# Nanobody variants against coenzyme PQQ synthesis protein D

The target is coenzyme PQQ synthesis protein D from Bacillota: MKIKDGFLLKEIEGDCVVIPVGENLVDFNSMIVLNKTGMFLWKELGEDKSEEQLIEAVVNEYEDVDEETARRDVEEFVKILREKDLVV

The starting binder is a nanobody (VHH): QLQLVESGGGLVQAGGSMRLSCAASRNVAIKYMGWHRQAPGKQRELVAKIGKLFMIYADSVKGRFTISRDNTKNTVYLQMNSLKVEDTAVYYCAAEYTYNSEPYWGQGTQVTVSS

Predicted starting complex, target first:
């Protein structure tokens, strides 16, 4: 899976806002704000990756996050991306 | 049995600010908390929702409202700035065990914005 084209991130004090551009301005009527972990996962999906690759990326980036916690966070994040139609 | 208690509503002039609070009686497995509102004659709509990795705001309130959560107090807050008459509604606290599951609802608190 990979983030769809037409969304930008704007960083604000360690969080970031997902900004729709182009055709997405018309169809995307919510503002999504990501924390640092959410921003990390979003940026990882700038290239096509599986959920297992995302879980591995989290545990490698964050020493204090075990695999079970990373799995729950990644699964929850991916569920939201699919519900908001943000991934291909 | 989960109970949600809202506070902080009332009357405010357009352009003013108000902060809503909602305390949950338990924090067991509540992954998402948020605020919905219902104006007279309209359907209840999402205002803002906060989870572990993200916050979601309705377009109508972006840049004006801020949701935050204190997990140590099982409490969610809604800071409302630059209030408009169109923000007049009953505001309901909501708690969800998973994203977009059927929410537990508070009793609601009236927010009235006068011109």
């Amino acid at each position: 899976m990979k983030i769809k084209d037409g969304f930008l991130l704007k960083e604000i004090e360690g969080d970031c806002v997902v900004i729709p551009v182009g055709e997405n301005l018309v169809d995307f009527n919510s503002m999504i704000v990501l924390n640092k972990t959410g921003m990390f996962l979003w940026k990882e999906l700038g290239e096509d990756k599986s959920e297992e690759q995302l879980i591995e990326a989290v545990v490698n980036e964050y020493e204090d996050v075990d695999e079970e916690t990373a799995r729950r966070d990644v699964e929850e994040f991916v569920k939201i991306l699919r519900e908001k139609d943000l991934v291909v | 049995q989960l109970q949600l208690v809202e506070s902080g509503g009332g009357l405010v002039q357009a352009g003013g600010s108000m902060r809503l609070s909602c305390a949950a009686s338990r924090n067991v497995a509540i992954k998402y908390m948020g605020w919905h509102r219902q104006a007279p004659g309209k359907q209840r709509e999402l205002v803002a929702k906060i989870g572990k990795l993200f916050m979601i705001y309705a377009d109508s309130v972006k840049g004006r409202f801020t949701i935050s959560r204190d997990n140590t107090k099982n409490t969610v807050y809604l800071q409302m700035n630059s209030l408009k008459v169109e923000d007049t509604a009953v505001y309901y606290c909501a708690a969800e065990y998973t994203y977009n599951s059927e929410p537990y609802w508070g009793q609601g608190t009236q927010v009235t914005v006068s011109s």

Numbering runs sequentially along each chain and follows no antibody scheme. The target site combines a strand (S30 to L34), neighboring loop residues (F28, N29, N35) and a helical surface. The helices supply T37 and G38, nonpolar L41, F77 and I80, acidic D73, E75, E76 and E83, and basic R72, K79 and K84.

All structures and binding changes here are computed, not measured. Each variant is made from and compared with the incumbent, the best design so far.

## Y32→M

Binder Y32, in CDR1, rests against target E76 and hydrogen-bonds to it. How does methionine fare in its place?

Prediction: The variant outperforms the starting design in silico and becomes the incumbent. M32 has no steady target contact. Binder I56 gains contacts with target I32 and K84, while binder K31 loses its salt bridge to target E76 and sits near target R72. The benefit may come from the binder settling differently, since the contacts at position 32 do not explain it.

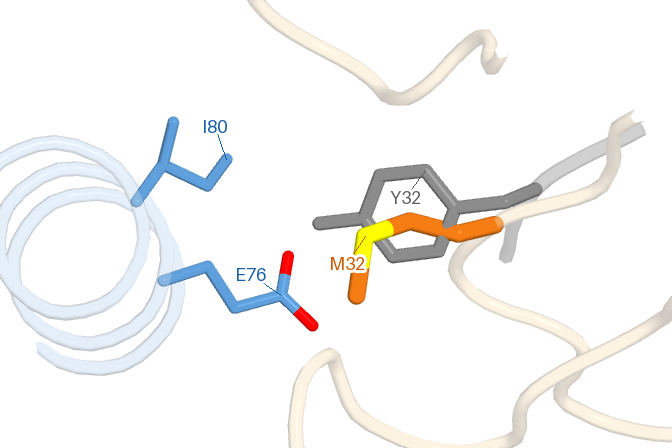
Y32→M near target E76 and I80, with the old side chain gray, the new one orange and target residues blue. Here and below, any dashes link polar atoms that lie close in one sampled model; only those that persist from model to model count as bonds in the text.

## Y57→D

In CDR2, binder Y57 lies against target M31, and their backbones share a hydrogen bond. What happens with aspartate?

Prediction: It underperforms by a wide margin in silico, and no reliable pose emerges. A short, charged side chain probably cannot cover the target's methionine as an aromatic ring does.

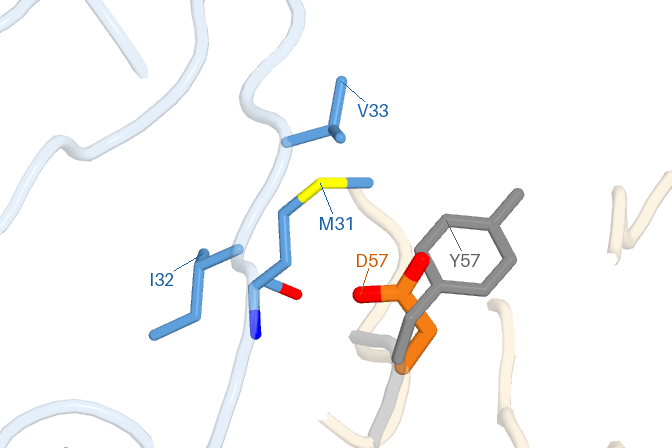
Y57→D laid onto the earlier design's pose, with target M31, I32 and V33.

## M55→L

Binder M55, in CDR2, touches target V33 and pairs with its backbone. Does leucine change anything?

Prediction: The two designs perform about equally in silico, so M55 stays. Leucine keeps both interactions, and binder L53 adds a backbone hydrogen bond to target E76. Either nonpolar side chain seems adequate beside the valine.

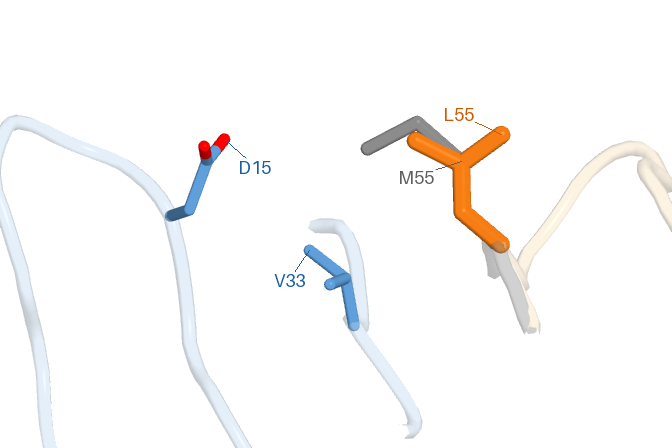
M55→L with target D15 and V33.

## L53→W

Binder L53, in CDR2, nestles against target T37, D73 and F77 and forms a backbone-to-backbone hydrogen bond with target N35. How does tryptophan compare?

Prediction: In silico, this variant greatly underperforms the incumbent. W53 keeps the backbone bond and reaches target G38 and L41, but loses F77. Binder I56 and D59 also lose contact with target I32 and S30, respectively. The large ring may fit only by displacing the binder from the target strand.

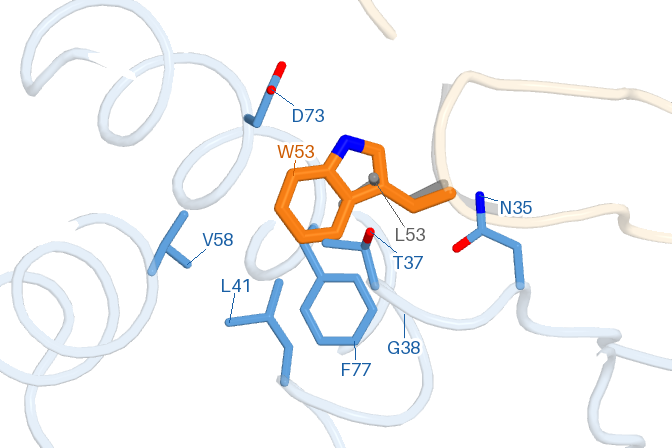
L53→W among target N35, T37, G38, L41, D73 and F77.

## I56→Y

Binder I56, in CDR2, sits against target I32, I80 and K84. What follows from a mutation to tyrosine?

Prediction: The variant underperforms severely in silico and cannot be placed on the target with confidence. The space by the target's isoleucines likely suits a compact nonpolar group better than a long ring with a polar tip.

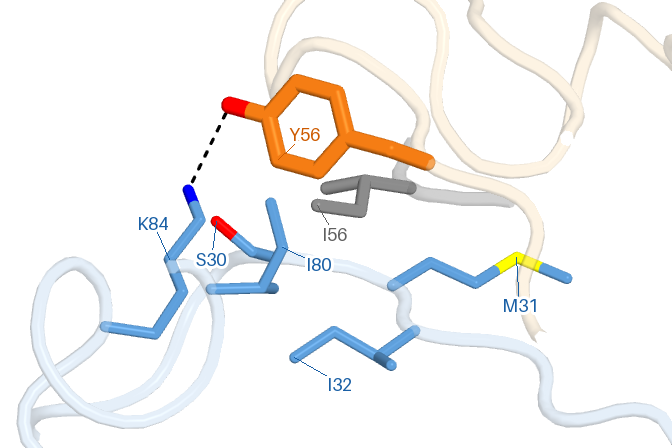
I56→Y with target S30, M31, I32, I80 and K84.

## L53→D

Binder L53 contacts target T37, D73 and F77. What does aspartate do here?

Prediction: Aspartate underperforms leucine in silico. The backbone bond to target N35 and the contact with T37 survive, but the F77 contact goes, and the new carboxylate lies close to target D73. Charge repulsion and lost nonpolar contact are both plausible causes.

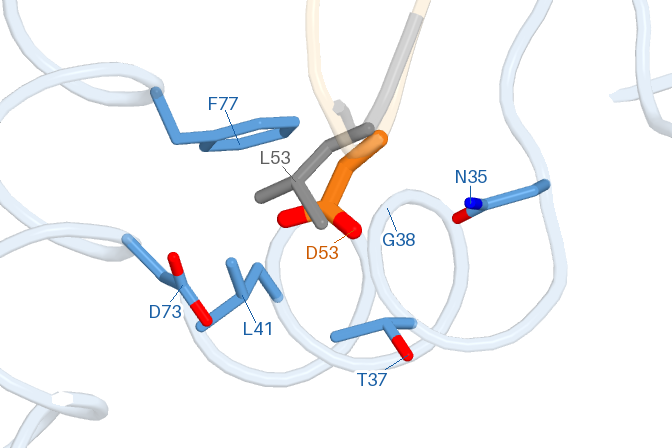
L53→D among target N35, T37, D73 and F77.

## L53→P

Besides its side-chain contacts, binder L53 bonds through its backbone to target N35. How does proline fare?

Prediction: It underperforms heavily in silico, leaving no trustworthy pose to inspect. Proline lacks an amide hydrogen and restricts backbone shape, so it may disrupt the pairing with the target.

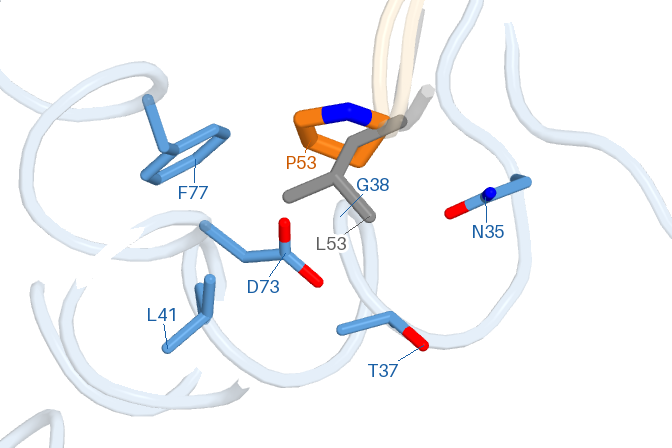
L53→P with target N35, T37, D73 and F77.

## I56→Q

Target I32, I80 and K84 surround binder I56. What is the effect of glutamine?

Prediction: The incumbent far outperforms this variant in silico, and the variant's pose is uncertain. A polar amide is probably costly to bury among nonpolar groups. Together with the tyrosine result, this suggests that both shape and hydrophobicity matter here.

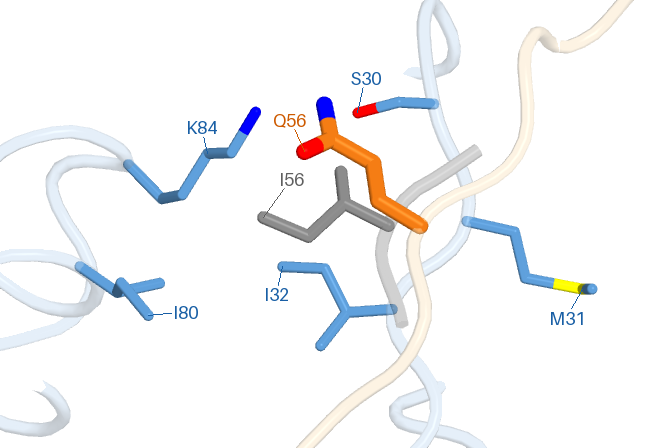
I56→Q beside target I32, I80 and K84.

## Y57→N

Binder Y57 covers target M31 and pairs with its backbone. How does neutral asparagine compare?

Prediction: Like aspartate, it underperforms sharply in silico and yields no dependable pose. Charge alone therefore cannot explain both results, and loss of the ring's broad surface is the likelier shared cause.

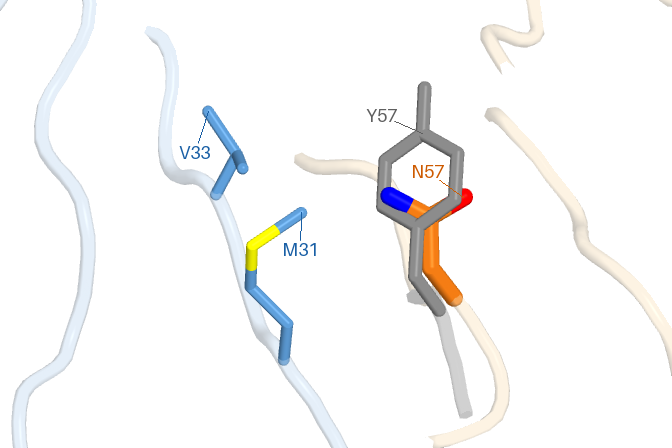
Y57→N with target M31 and V33.

## L53→Q

Binder L53 presents a nonpolar side chain to target T37, D73 and F77. What happens when glutamine replaces it?

Prediction: The mutation underperforms in silico. Q53 retains the bond to target N35, touches T37, G38 and F77, and hydrogen-bonds to the backbone of D73, while binder D59 loses contact with target S30. The added bond apparently does not repay the cost of putting a polar group in leucine's place.

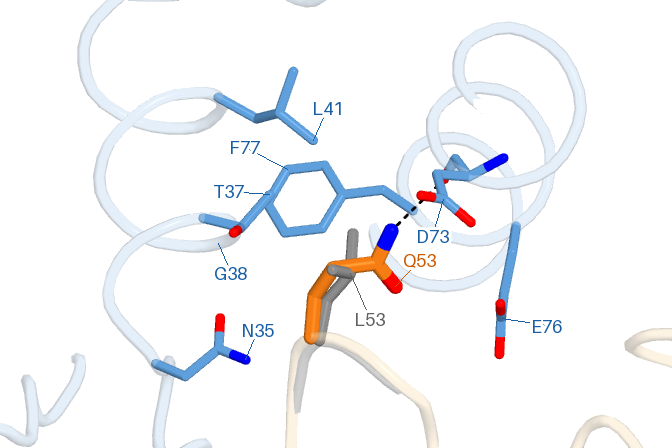
L53→Q among target N35, T37, G38, D73 and F77.

## L53→F

Binder L53 lies against the ring of target F77, as well as T37 and D73. How does phenylalanine do?

Prediction: It underperforms the incumbent in silico. F53 keeps leucine's partners and adds target G38 and L41. Binder F54 also meets target L34, and binder N100 bonds to target E83. As with tryptophan, however, binder I56 and D59 part from target I32 and S30. Extra bulk seems to compromise the fit along the strand despite the added contacts.

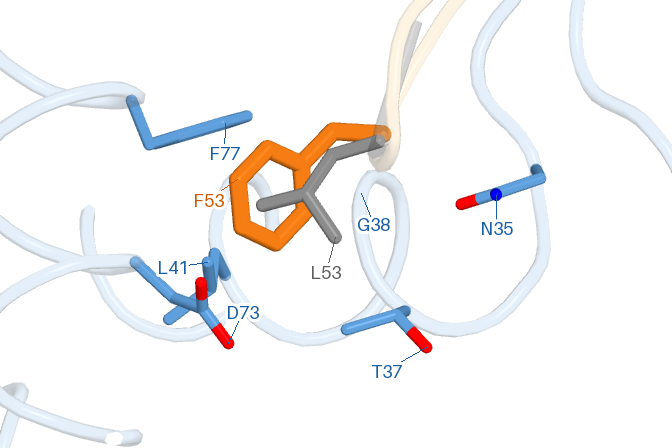
L53→F among target T37, G38, L41, D73 and F77.

## Y99→R

In the incumbent, binder Y99 of CDR3 leans on target K79. What does arginine bring?

Prediction: This variant outperforms in silico and becomes the incumbent, carrying both Y32→M and Y99→R. R99 has no consistent target partner in this model, so direct contacts do not explain the gain. Its positive charge may complement the acidic helical surface at longer range.

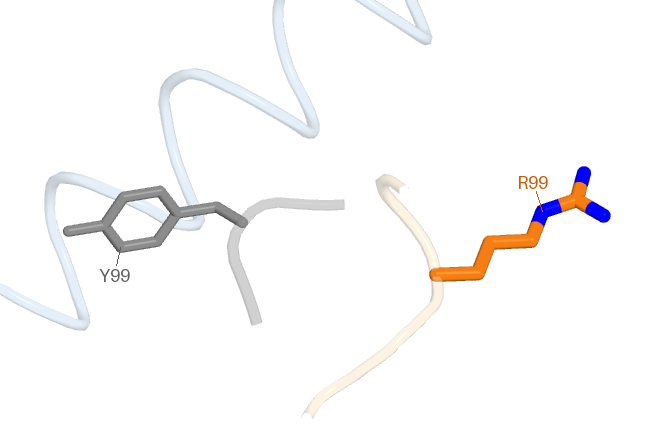
Y99→R with the old binder laid onto the new pose and no target residue close enough to draw.

## M32→Y

In the present incumbent, binder M32 contacts target E76, K79 and I80. What happens if tyrosine returns?

Prediction: The reversal underperforms by a large margin in silico, so M32 stays. Tyrosine only grazes the same residues. Methionine is favored in both backgrounds tested, perhaps because its flexible chain adapts to the helix better than a rigid ring.

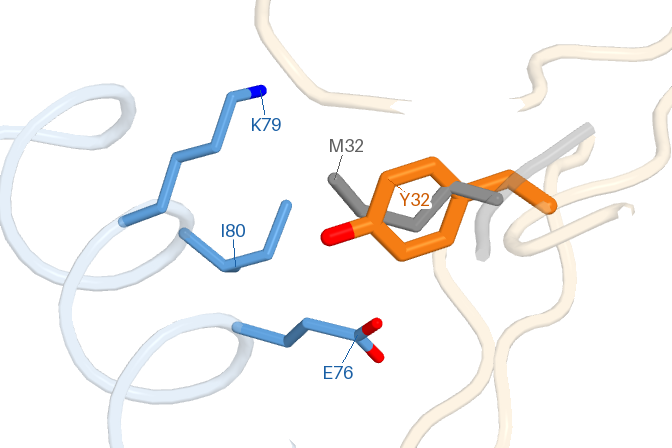
M32→Y with target E76, K79 and I80.

## G51→Y

Binder G51, in CDR2, makes only glancing contact with target E76. How does adding a tyrosine side chain turn out?

Prediction: In silico, the variant strongly underperforms. Y51 lies against target E76 and I80, and binder F54 gains target I32, L34 and F77. Meanwhile, binder M32 loses target K79 and I80, and the salt bridge from binder K49 to target E83 breaks. The ring may intrude on space that the neighboring residues need.

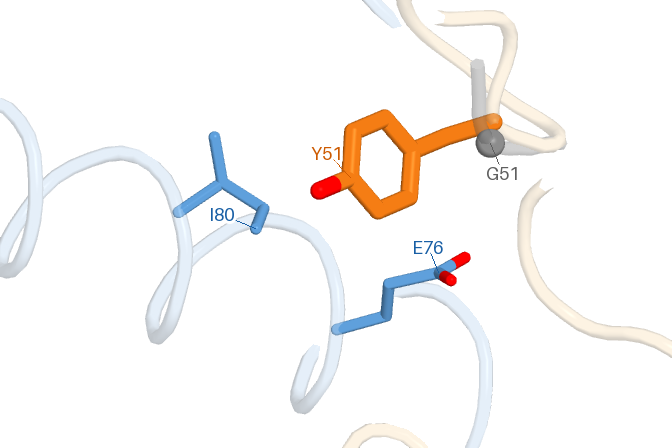
G51→Y beside target E76 and I80.

## K31→Y

Binder K31, in CDR1, sits near the likewise positive target R72. What is the result of a mutation to tyrosine?

Prediction: It greatly outperforms in silico, and Y31 joins M32 and R99 in the new incumbent. Y31 only brushes target E76, and binder E96 loses a salt bridge to target K79. Relief of charge repulsion is thus a likelier explanation than any new contact.

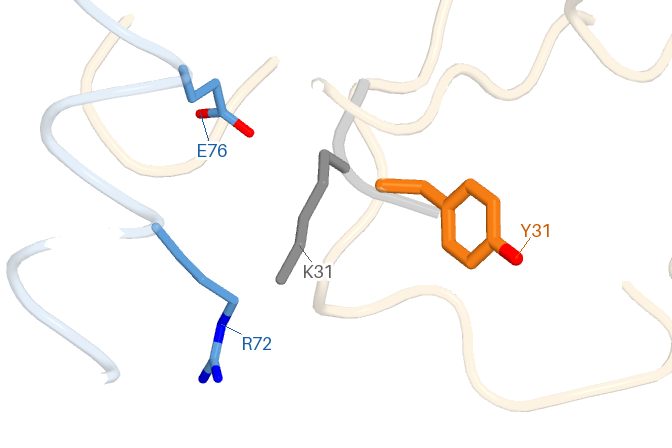
K31→Y with target R72 and E76.

## G51→S

Binder G51 lies just within reach of target E76. How does a small serine fare?

Prediction: Serine underperforms badly in silico, and glycine stays. S51 makes faint contact with target D73, and binder F54 gains target F77. Binder K52 loses its backbone hydrogen bond to target E76, and binder L53 loses target G38. With both small and large replacements disfavored, the loop may need glycine's backbone freedom or its lack of a side chain.

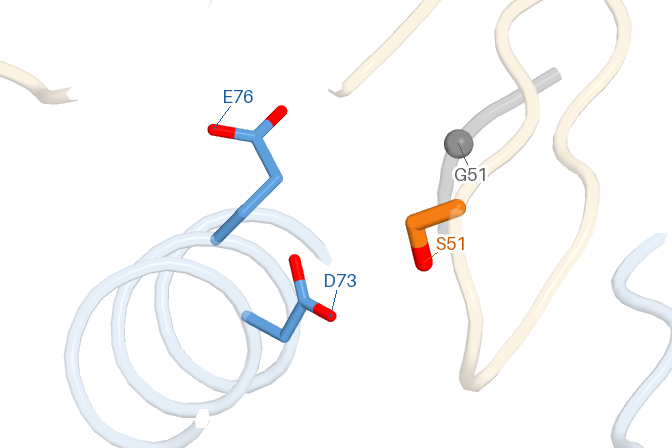
G51→S with target D73 and E76.

## The resulting design

The best design carries K31→Y, Y32→M and Y99→R. It far outperforms the start in silico, and its interface is predicted with confidence. In this model, binder R99 forms a salt bridge with target E75, a contact not seen when the mutation first enters.

Its sequence is: QLQLVESGGGLVQAGGSMRLSCAASRNVAIYMMGWHRQAPGKQRELVAKIGKLFMIYADSVKGRFTISRDNTKNTVYLQMNSLKVEDTAVYYCAAEYTRNSEPYWGQGTQVTVSS

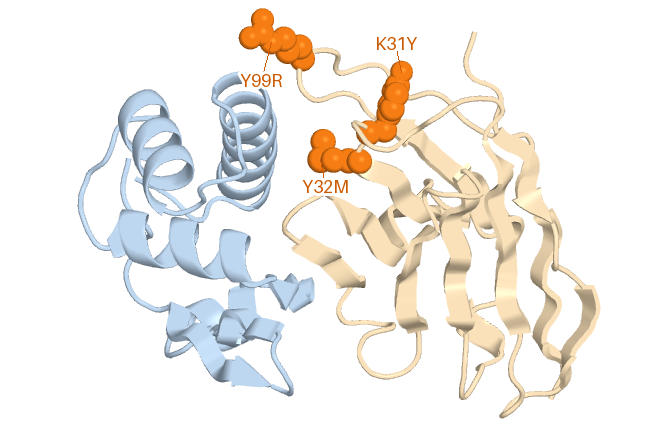
The whole final complex, with the target pale blue, the binder pale orange and side chains that differ from the start as orange spheres.

## What this target wants from a binder

The predictions favor an interface carried by CDR2 and the adjoining framework, where the backbones of binder L53, M55, Y57 and D59 pair with target N35, V33, M31 and N29, respectively. Along this stretch they favor compact nonpolar side chains at binder positions 53 and 56, leucine and isoleucine, and a broad tyrosine ring at 57. Position 55 accepts methionine or leucine, and 51 does best as glycine.

Facing the target's charged helix, the predictions favor flexible methionine at binder position 32, neutral tyrosine over lysine at 31, and arginine over tyrosine at 99. Charge appears to need matching locally, since this largely acidic surface also holds target R72.

On the binder, the changes predicted to weaken binding are aromatic, polar, acidic or proline residues at 53, tyrosine or glutamine at 56, small polar or acidic residues at 57, and an added side chain at 51. New contacts seem to count for little when they disturb the fit of the rest of the interface.